The target is a VOC family protein from Alphaproteobacteria: MADHGTFHWNELSTTDVEGAKAFYSEVVGWSYDEMPNMSGGTYWIAKSGDAMAGGLMDMPEAAPAGTPPHWMSYLAIDDVDSAIAKVPGLGGTVLVEAFDIPNIGRMAVIQDPQGAVISLMTPAAQG

The starting binder is a nanobody (VHH): QVQLVESGGGLVRTGGSLRLSCAASGSISKGSVTKWYRQAPGLQREWIATITSSGTVYYASSVEGRFTGSRENEETVYLYLNNLEPEDTAVYYCEVVGYFGFYSYWGQGTQVTVSS

Co-folded model of the target and the binder:
């Protein structure tokens, strides 16, 4: 279970997932497992040895043409709804309000006052 | 490329109401957020409301209860200004923040003047 306020996950959205996999295999030594696909597209779990290192996926269809490949970080947070309620008054922006992802958790996306974007997640309980 | 145009400003007496709109001249990506700001002469630009893609609205405390935001579609939002006071006099701006902050568009502003 991830601790509140710590990085929970990191995820690459890219225009060439096979090229990225090859690149990070050489640079970092990653190997990959394919996640079972319940929606369109393929999600890859990067591993350093047996440790899960992050995710890689194709740029979503919702992304405008020309959106650059990028990493998204996810912070674990005990109560994402309470956290995002504070964001606008502190000069940030709620870009995506909290929503549930089955079996994963409840997440939102925010932008800090300087423009940096990060995701917040209240992870789903593991039985 | 995409241009935003604010409209609906004008001169109104204290206690009056106005409806502002922010309209894009081209397509806006799904998931975009529209923010409203205002700037009185000699002051810093003040955030006043954020309208998410789903239509949820966050308000600054200075306007909560008096101003109401709504979303028509990806390209058009409204800000209803009620119970206006002279302190609400400012140029009102909208900004659209698209796709996880990778895109940002600004309008030129619309003047709101509230007379005593």
């Amino acid at each position: 279970m991830a601790d509140h306020g710590t990085f929970h996950w990191n995820e690459l959205s890219t225009t060439d997932v096979e090229g990225a996999k090859a690149f990070y295999s050489e640079v970092v030594g990653w190997s990959y497992d394919e996640m079972p696909n319940m929606s369109g597209g393929t999600y890859w779990i990067a591993k350093s040895g047996d440790a899960m290192a992050g995710g890689l996926m194709d740029m979503p269809e919702a992304a405008p043409a020309g959106t650059p490949p990028h990493w998204m970080s996810y912070l674990a947070i005990d109560d994402v709804d309470s956290a995002i309620a504070k964001v606008p008054g502190l000069g940030g922006t709620v870009l995506v309000e909290a929503f549930d992802i089955p079996n994963i958790g409840r997440m939102a996306v925010i932008q800090d006052p300087q423009g940096a974007v990060i995701s917040l997640m209240t992870p789903a309980a593991q039985g | 490329q995409v241009q935003l145009v604010e409209s609906g400003g004008g001169l109104v007496r204290t206690g009056g109401s106005l409806r502002l709109s922010c309209a894009a001249s081209g397509s806006i990506s799904k998931g975009s957020v529209t923010k409203w700001y205002r700037q009185a002469p000699g002051l810093q630009r003040e955030w006043i409301a954020t309208i998410t893609s789903s239509g949820t609205v966050y308000y600054a405390s200075s306007v909560e209860g008096r101003f109401t935001g709504s979303r028509e579609n990806e390209e058009t939002v409204y800000l209803y200004l009620n119970n206006l006071e002279p302190e609400d006099t400012a140029v009102y701006y909208c900004e659209v923040v698209g796709y996880f902050g990778f895109y940002s568009y600004w309008g030129q502003g619309t003047q709101v003047t509230v007379s005593s």

Positions are numbered sequentially along each chain, not by an antibody scheme. All structures and binding effects described here are computed rather than measured.

The site spans a target loop around P64 and T67, strand residues including H70, M72 and T93 to L95, the helix residue P88 and the acidic loop residue E97. The binder's CDR3 lies along the first loop and reaches the strands. Its CDR2 faces P88, V94 and E97, while CDR1 touches P64, T93 and L95.

## Variant 1: positions 97 and 100

Changing V to I at position 97 and F to K at position 100, both in CDR3, improves predicted affinity. F100 rests against target M72 and V109, whereas K100 keeps M72 and hydrogen-bonds to H70. I97 only grazes target T93, L95 and Q111, where valine sits against L95.

Elsewhere, binder K30 gains contact with target E61 and A62, and binder Y103 trades target P64 and T67 for a hydrogen bond to the G66 backbone. Lysine's long stem and polar tip plausibly suit the methionine and histidine pair, though the two changes cannot be separated here. Both are carried forward.

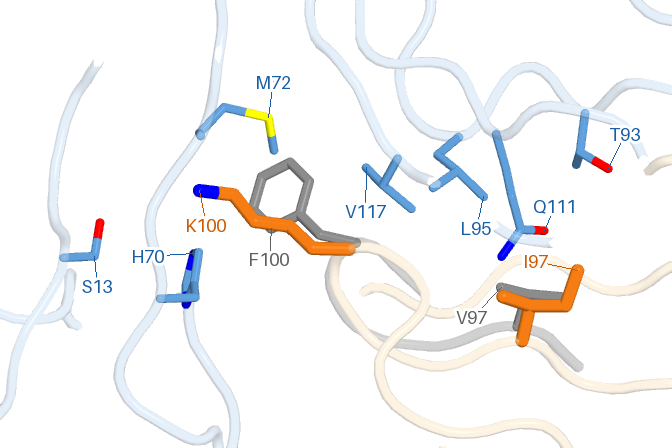
V to I at position 97 and F to K at position 100 near target H70, M72 and L95, with old side chains gray, new ones orange and target residues blue. In every panel, a dashed line is a polar contact in that particular model; a bond that most other predictions lack is treated as absent in the text.

## Variant 2: positions 52 and 56

For T to D at position 52 and T to G at position 56, the computed consequence is a large loss of binding. Both CDR2 threonines hydrogen-bond to target E97. Glycine has no side chain to do so, and aspartate puts a negative charge beside the glutamate's own. Repulsion and lost hydrogen bonds probably both matter, and neither change is kept.

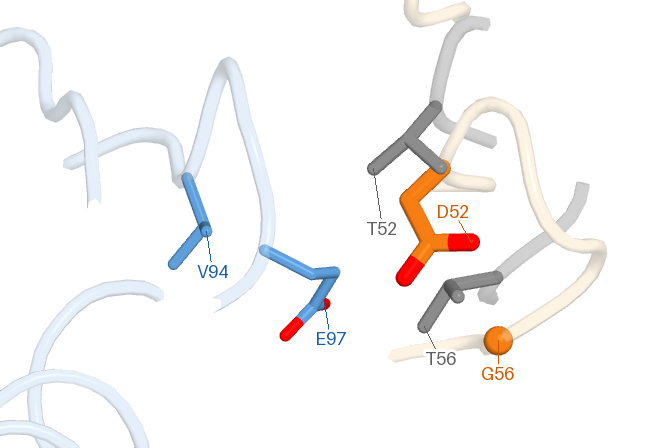
T to D at position 52 and T to G at position 56, beside target V94 and E97.

## Variant 3: positions 30 and 56

If K to R at position 30 and T to I at position 56 are introduced, predicted binding stays about the same. In CDR1, arginine loses lysine's hydrogen bond to the target E61 backbone and only brushes A62 and P64. I56 still touches target E97, without a hydrogen bond. Neither bond seems essential, but the best design so far retains K30 and T56.

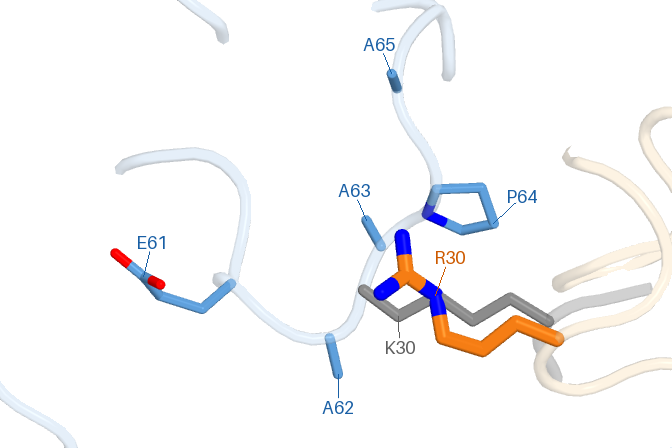
K to R at position 30, with the target loop from E61 to A65.

## Variant 4: positions 52 and 103

Checked in silico, T to L at position 52 with Y to W at position 103 looks like an upgrade. L52 gives up the hydrogen bond to target E97 and instead lies against both V94 and E97. In CDR3, W103 exchanges tyrosine's bond to the target G66 backbone for contact across G66 and T67. Larger nonpolar surfaces may repay the lost bonds, although neither change can be credited alone. Both join the best design so far.

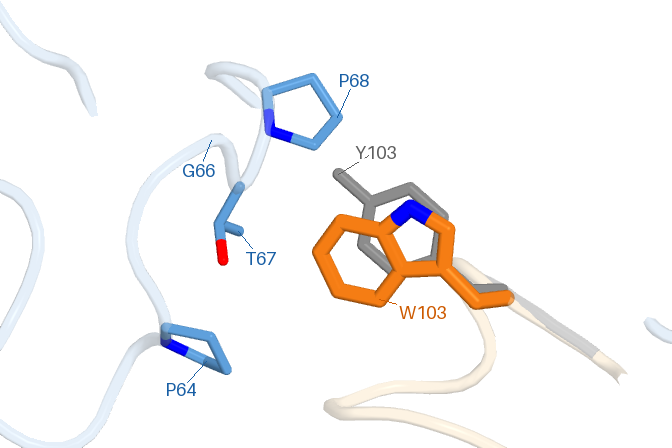
Y to W at position 103, with target P64, G66, T67 and P68.

## Variant 5: position 97

The predicted effect of I to S at position 97 is strongly detrimental. Isoleucine lightly touches target T93, L95 and Q111, and serine grazes only L95. Such faint contacts hardly explain so large a loss. Perhaps the branched nonpolar side chain fills space that supports CDR3. I97 stays.

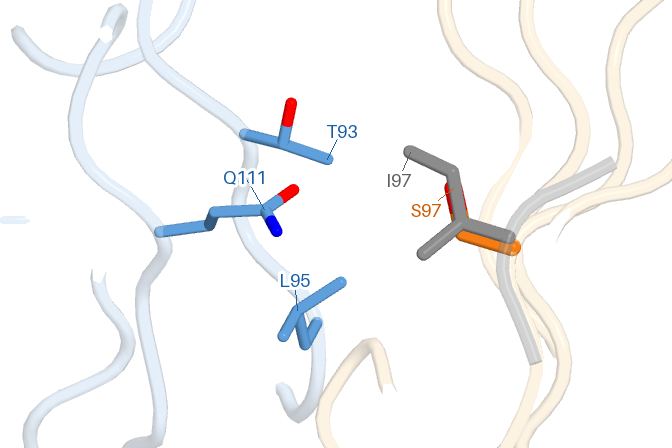
I to S at position 97, near target T93, L95 and Q111.

## Variant 6: position 101

Changing G to S at position 101 greatly weakens predicted affinity. This CDR3 glycine skims target L95, Q111 and V117, while serine instead brushes P68, and binder W103 loses contact with target T67. The shift suggests that the loop needs glycine's small size or backbone freedom, and G101 is retained.

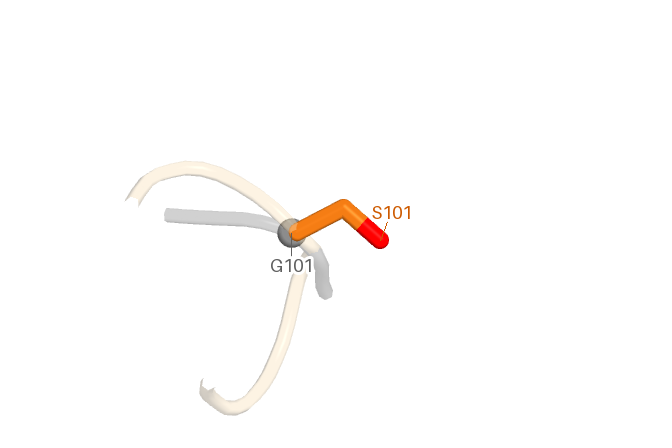
G to S at position 101, with the old binder laid onto the new pose.

## Variant 7: positions 30 and 102

K to I at position 30 with F to H at position 102 brings a large loss in modelled binding. Beforehand, K30 touches target A62, and F102 in CDR3 nestles against T67, P68 and H70. The variant cannot be placed reliably on the target, so its contacts are unknown. A smaller, more polar ring may serve this patch poorly, but position 30 could also contribute. Both changes are dropped.

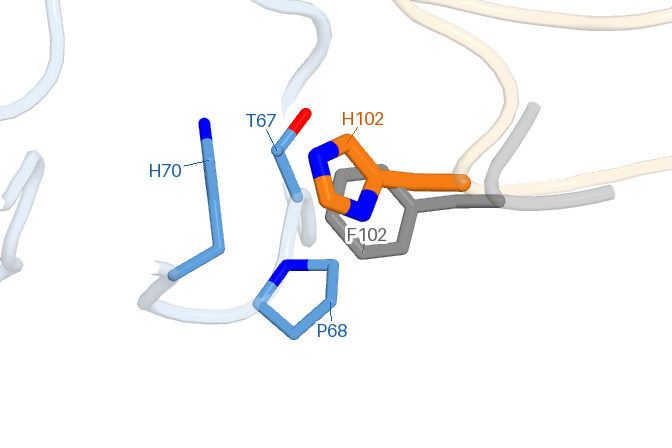
F to H at position 102, with target T67, P68 and H70.

## Variant 8: positions 52 and 58

With L to N at position 52 and Y to N at position 58, the computed verdict is impaired binding. N52 hydrogen-bonds to target E97 and N58 still reaches P88, but both CDR2 positions lose target V94. A regained hydrogen bond apparently does not make up for uncovering this nonpolar residue. L52 and Y58 remain.

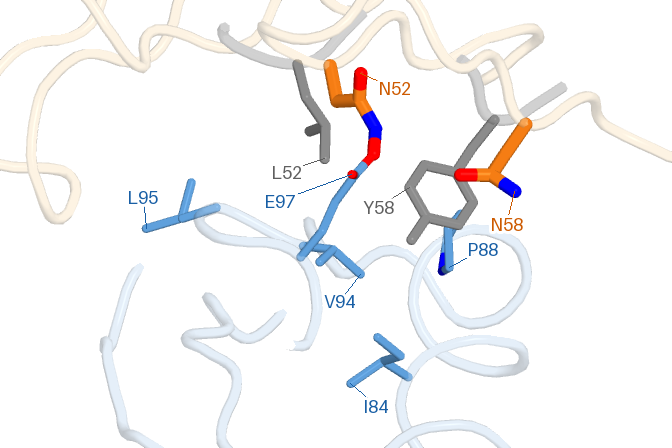
L to N at position 52 and Y to N at position 58, near target P88, V94 and E97.

## Variant 9: position 99

In the model, Y to L at position 99 looks like a severe downgrade. The CDR3 tyrosine lies across target A63, P64 and T67, whereas the leucine variant has no dependable placement. Aromatic rings often stack well on proline, so a flat face may matter more here than hydrophobicity alone. Y99 is kept.

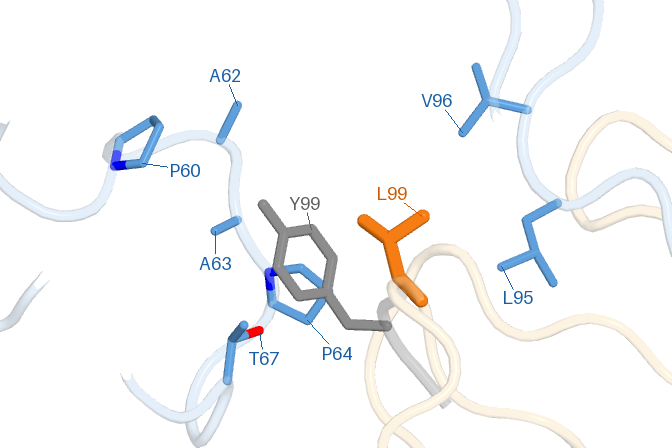
Y to L at position 99, with target A63, P64 and T67.

## Variant 10: positions 52 and 58

The expected effect of L to E at position 52 with Y to P at position 58 is highly unfavorable. Both positions again lose target V94, and E52 brings a negative charge close to target E97. Proline keeps contact with target P88 but may distort the binder's backbone. As in variant 2, repulsion is a likely contributor that is not tested alone. Neither change is adopted.

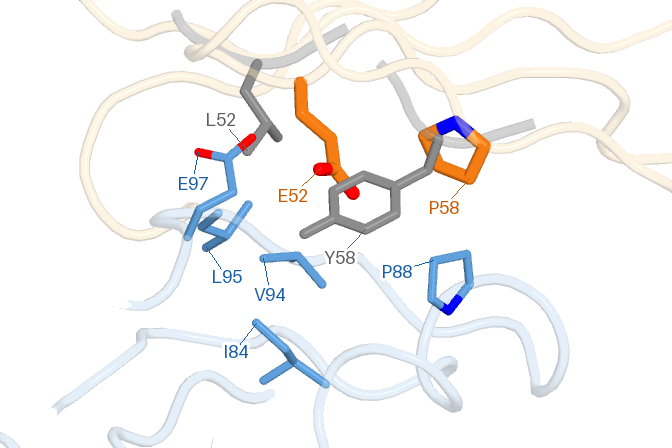
L to E at position 52 and Y to P at position 58, near target P88, V94 and E97.

## Variant 11: position 58

Changing Y to F at position 58 leaves predicted affinity essentially as it is. Either ring covers target P88 and V94, which suggests that the ring does the work and the hydroxyl adds little. The best design so far keeps tyrosine.

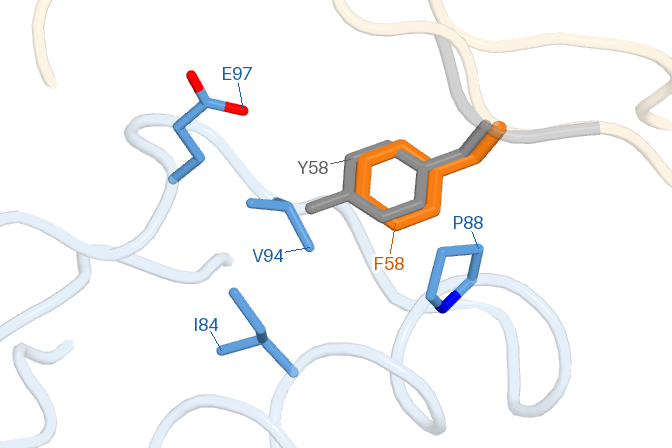
Y to F at position 58, with target I84, P88 and V94.

## Variant 12: positions 97 and 100

For I to L at position 97 and K to F at position 100, the computed result is a large loss. L97 makes the same light contacts as isoleucine. F100 keeps target M72 and regains V109 but loses H70, and added loop contacts from binder Y99 and W103 do not compensate. The missing hydrogen bond to H70 is a plausible cause, though leucine's different branching may also count. Both changes are discarded.

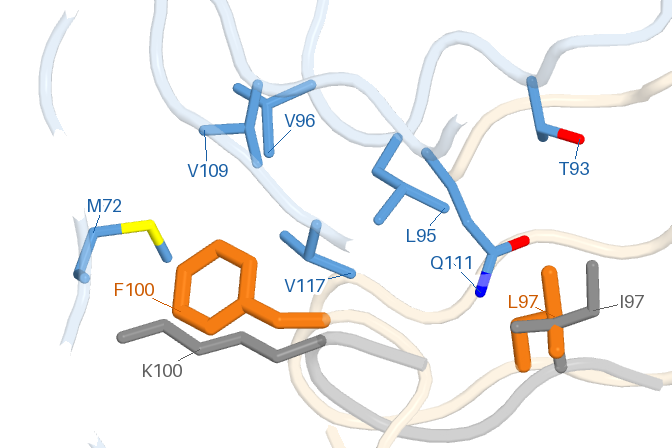
I to L at position 97 and K to F at position 100, near target M72, L95 and V109.

## Variant 13: position 99

If Y to P at position 99 is introduced, binding is predicted to be badly impaired. Proline retains target P64 but loses A63 and T67, and binder W103 comes away from target G66 and T67. Removing the aromatic ring while constraining the backbone may unsettle the rest of CDR3. Y99 again stays.

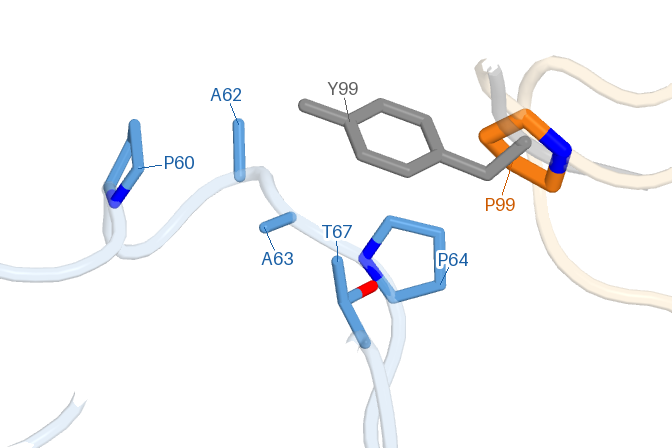
Y to P at position 99, with target A63, P64 and T67.

## Variant 14: position 100

Checked computationally, K to R at position 100 looks like an upgrade. Both residues hydrogen-bond to target H70 and lie against H70 and M72, so the contacts do not explain the gain. Arginine's broad, flat tip may offer better stacking or hydrogen-bond geometry. R100 enters the best design so far.

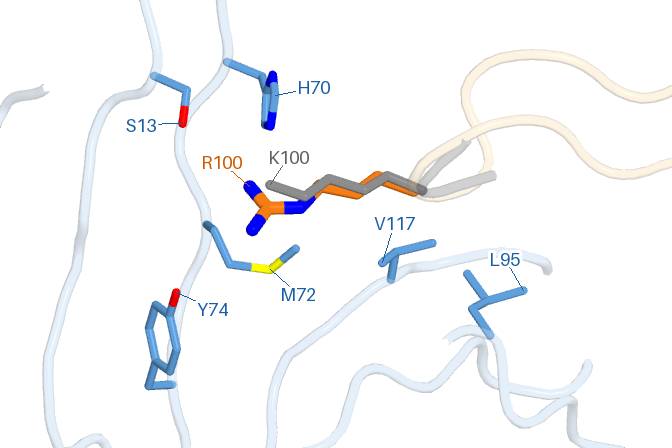
K to R at position 100, with target H70, M72 and Y74.

## Variant 15: positions 99 and 102

The predicted effect of Y to R at position 99 with F to M at position 102 is strongly detrimental. The original rings together cover target A63, P64, T67, P68 and H70. With flexible chains in their place, the modelled complex is too uncertain to interpret. This fits a need for aromatic surfaces, without showing which change matters more. Neither is kept.

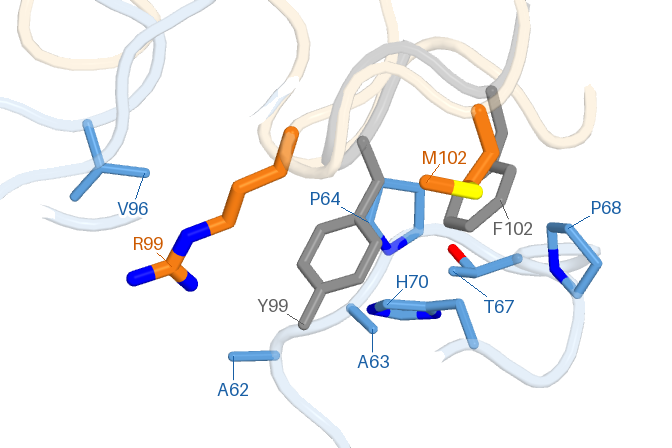
Y to R at position 99 and F to M at position 102, near target P64, T67, P68 and H70.

## The final design

The overall best is variant 14: QVQLVESGGGLVRTGGSLRLSCAASGSISKGSVTKWYRQAPGLQREWIATILSSGTVYYASSVEGRFTGSRENEETVYLYLNNLEPEDTAVYYCEVIGYRGFWSYWGQGTQVTVSS

It differs from the start by T to L at position 52, V to I at position 97, F to R at position 100 and Y to W at position 103. It is predicted to bind far better, and its interface is modelled with confidence.

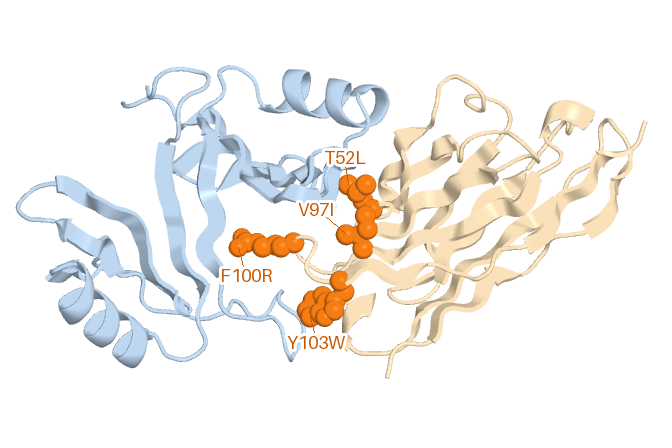
The whole final complex, with the target pale blue, the binder pale orange and side chains that differ from the start as orange spheres.

## What this target wants

The predictions favor a CDR3 that lays aromatic rings along the target loop from A63 to P68. The evidence is most direct for binder Y99, since F102 and W103 are tested only in paired changes. They also favor glycine at 101, a branched nonpolar isoleucine at 97, and a long hydrogen-bond donor at 100, preferably arginine, against target H70 and M72.

In CDR2, the favored arrangement has leucine at 52 and either tyrosine or phenylalanine at 58 over target P88 and V94, while S54 and T56 hydrogen-bond to target E97. Binder V33, K35 and W47 contact target L95, T93 and P88 respectively, but are never varied.

The predictions argue against acidic residues facing target E97, uncovering target V94, serine at binder position 97 or 101, and giving up the aromatic ring at 99.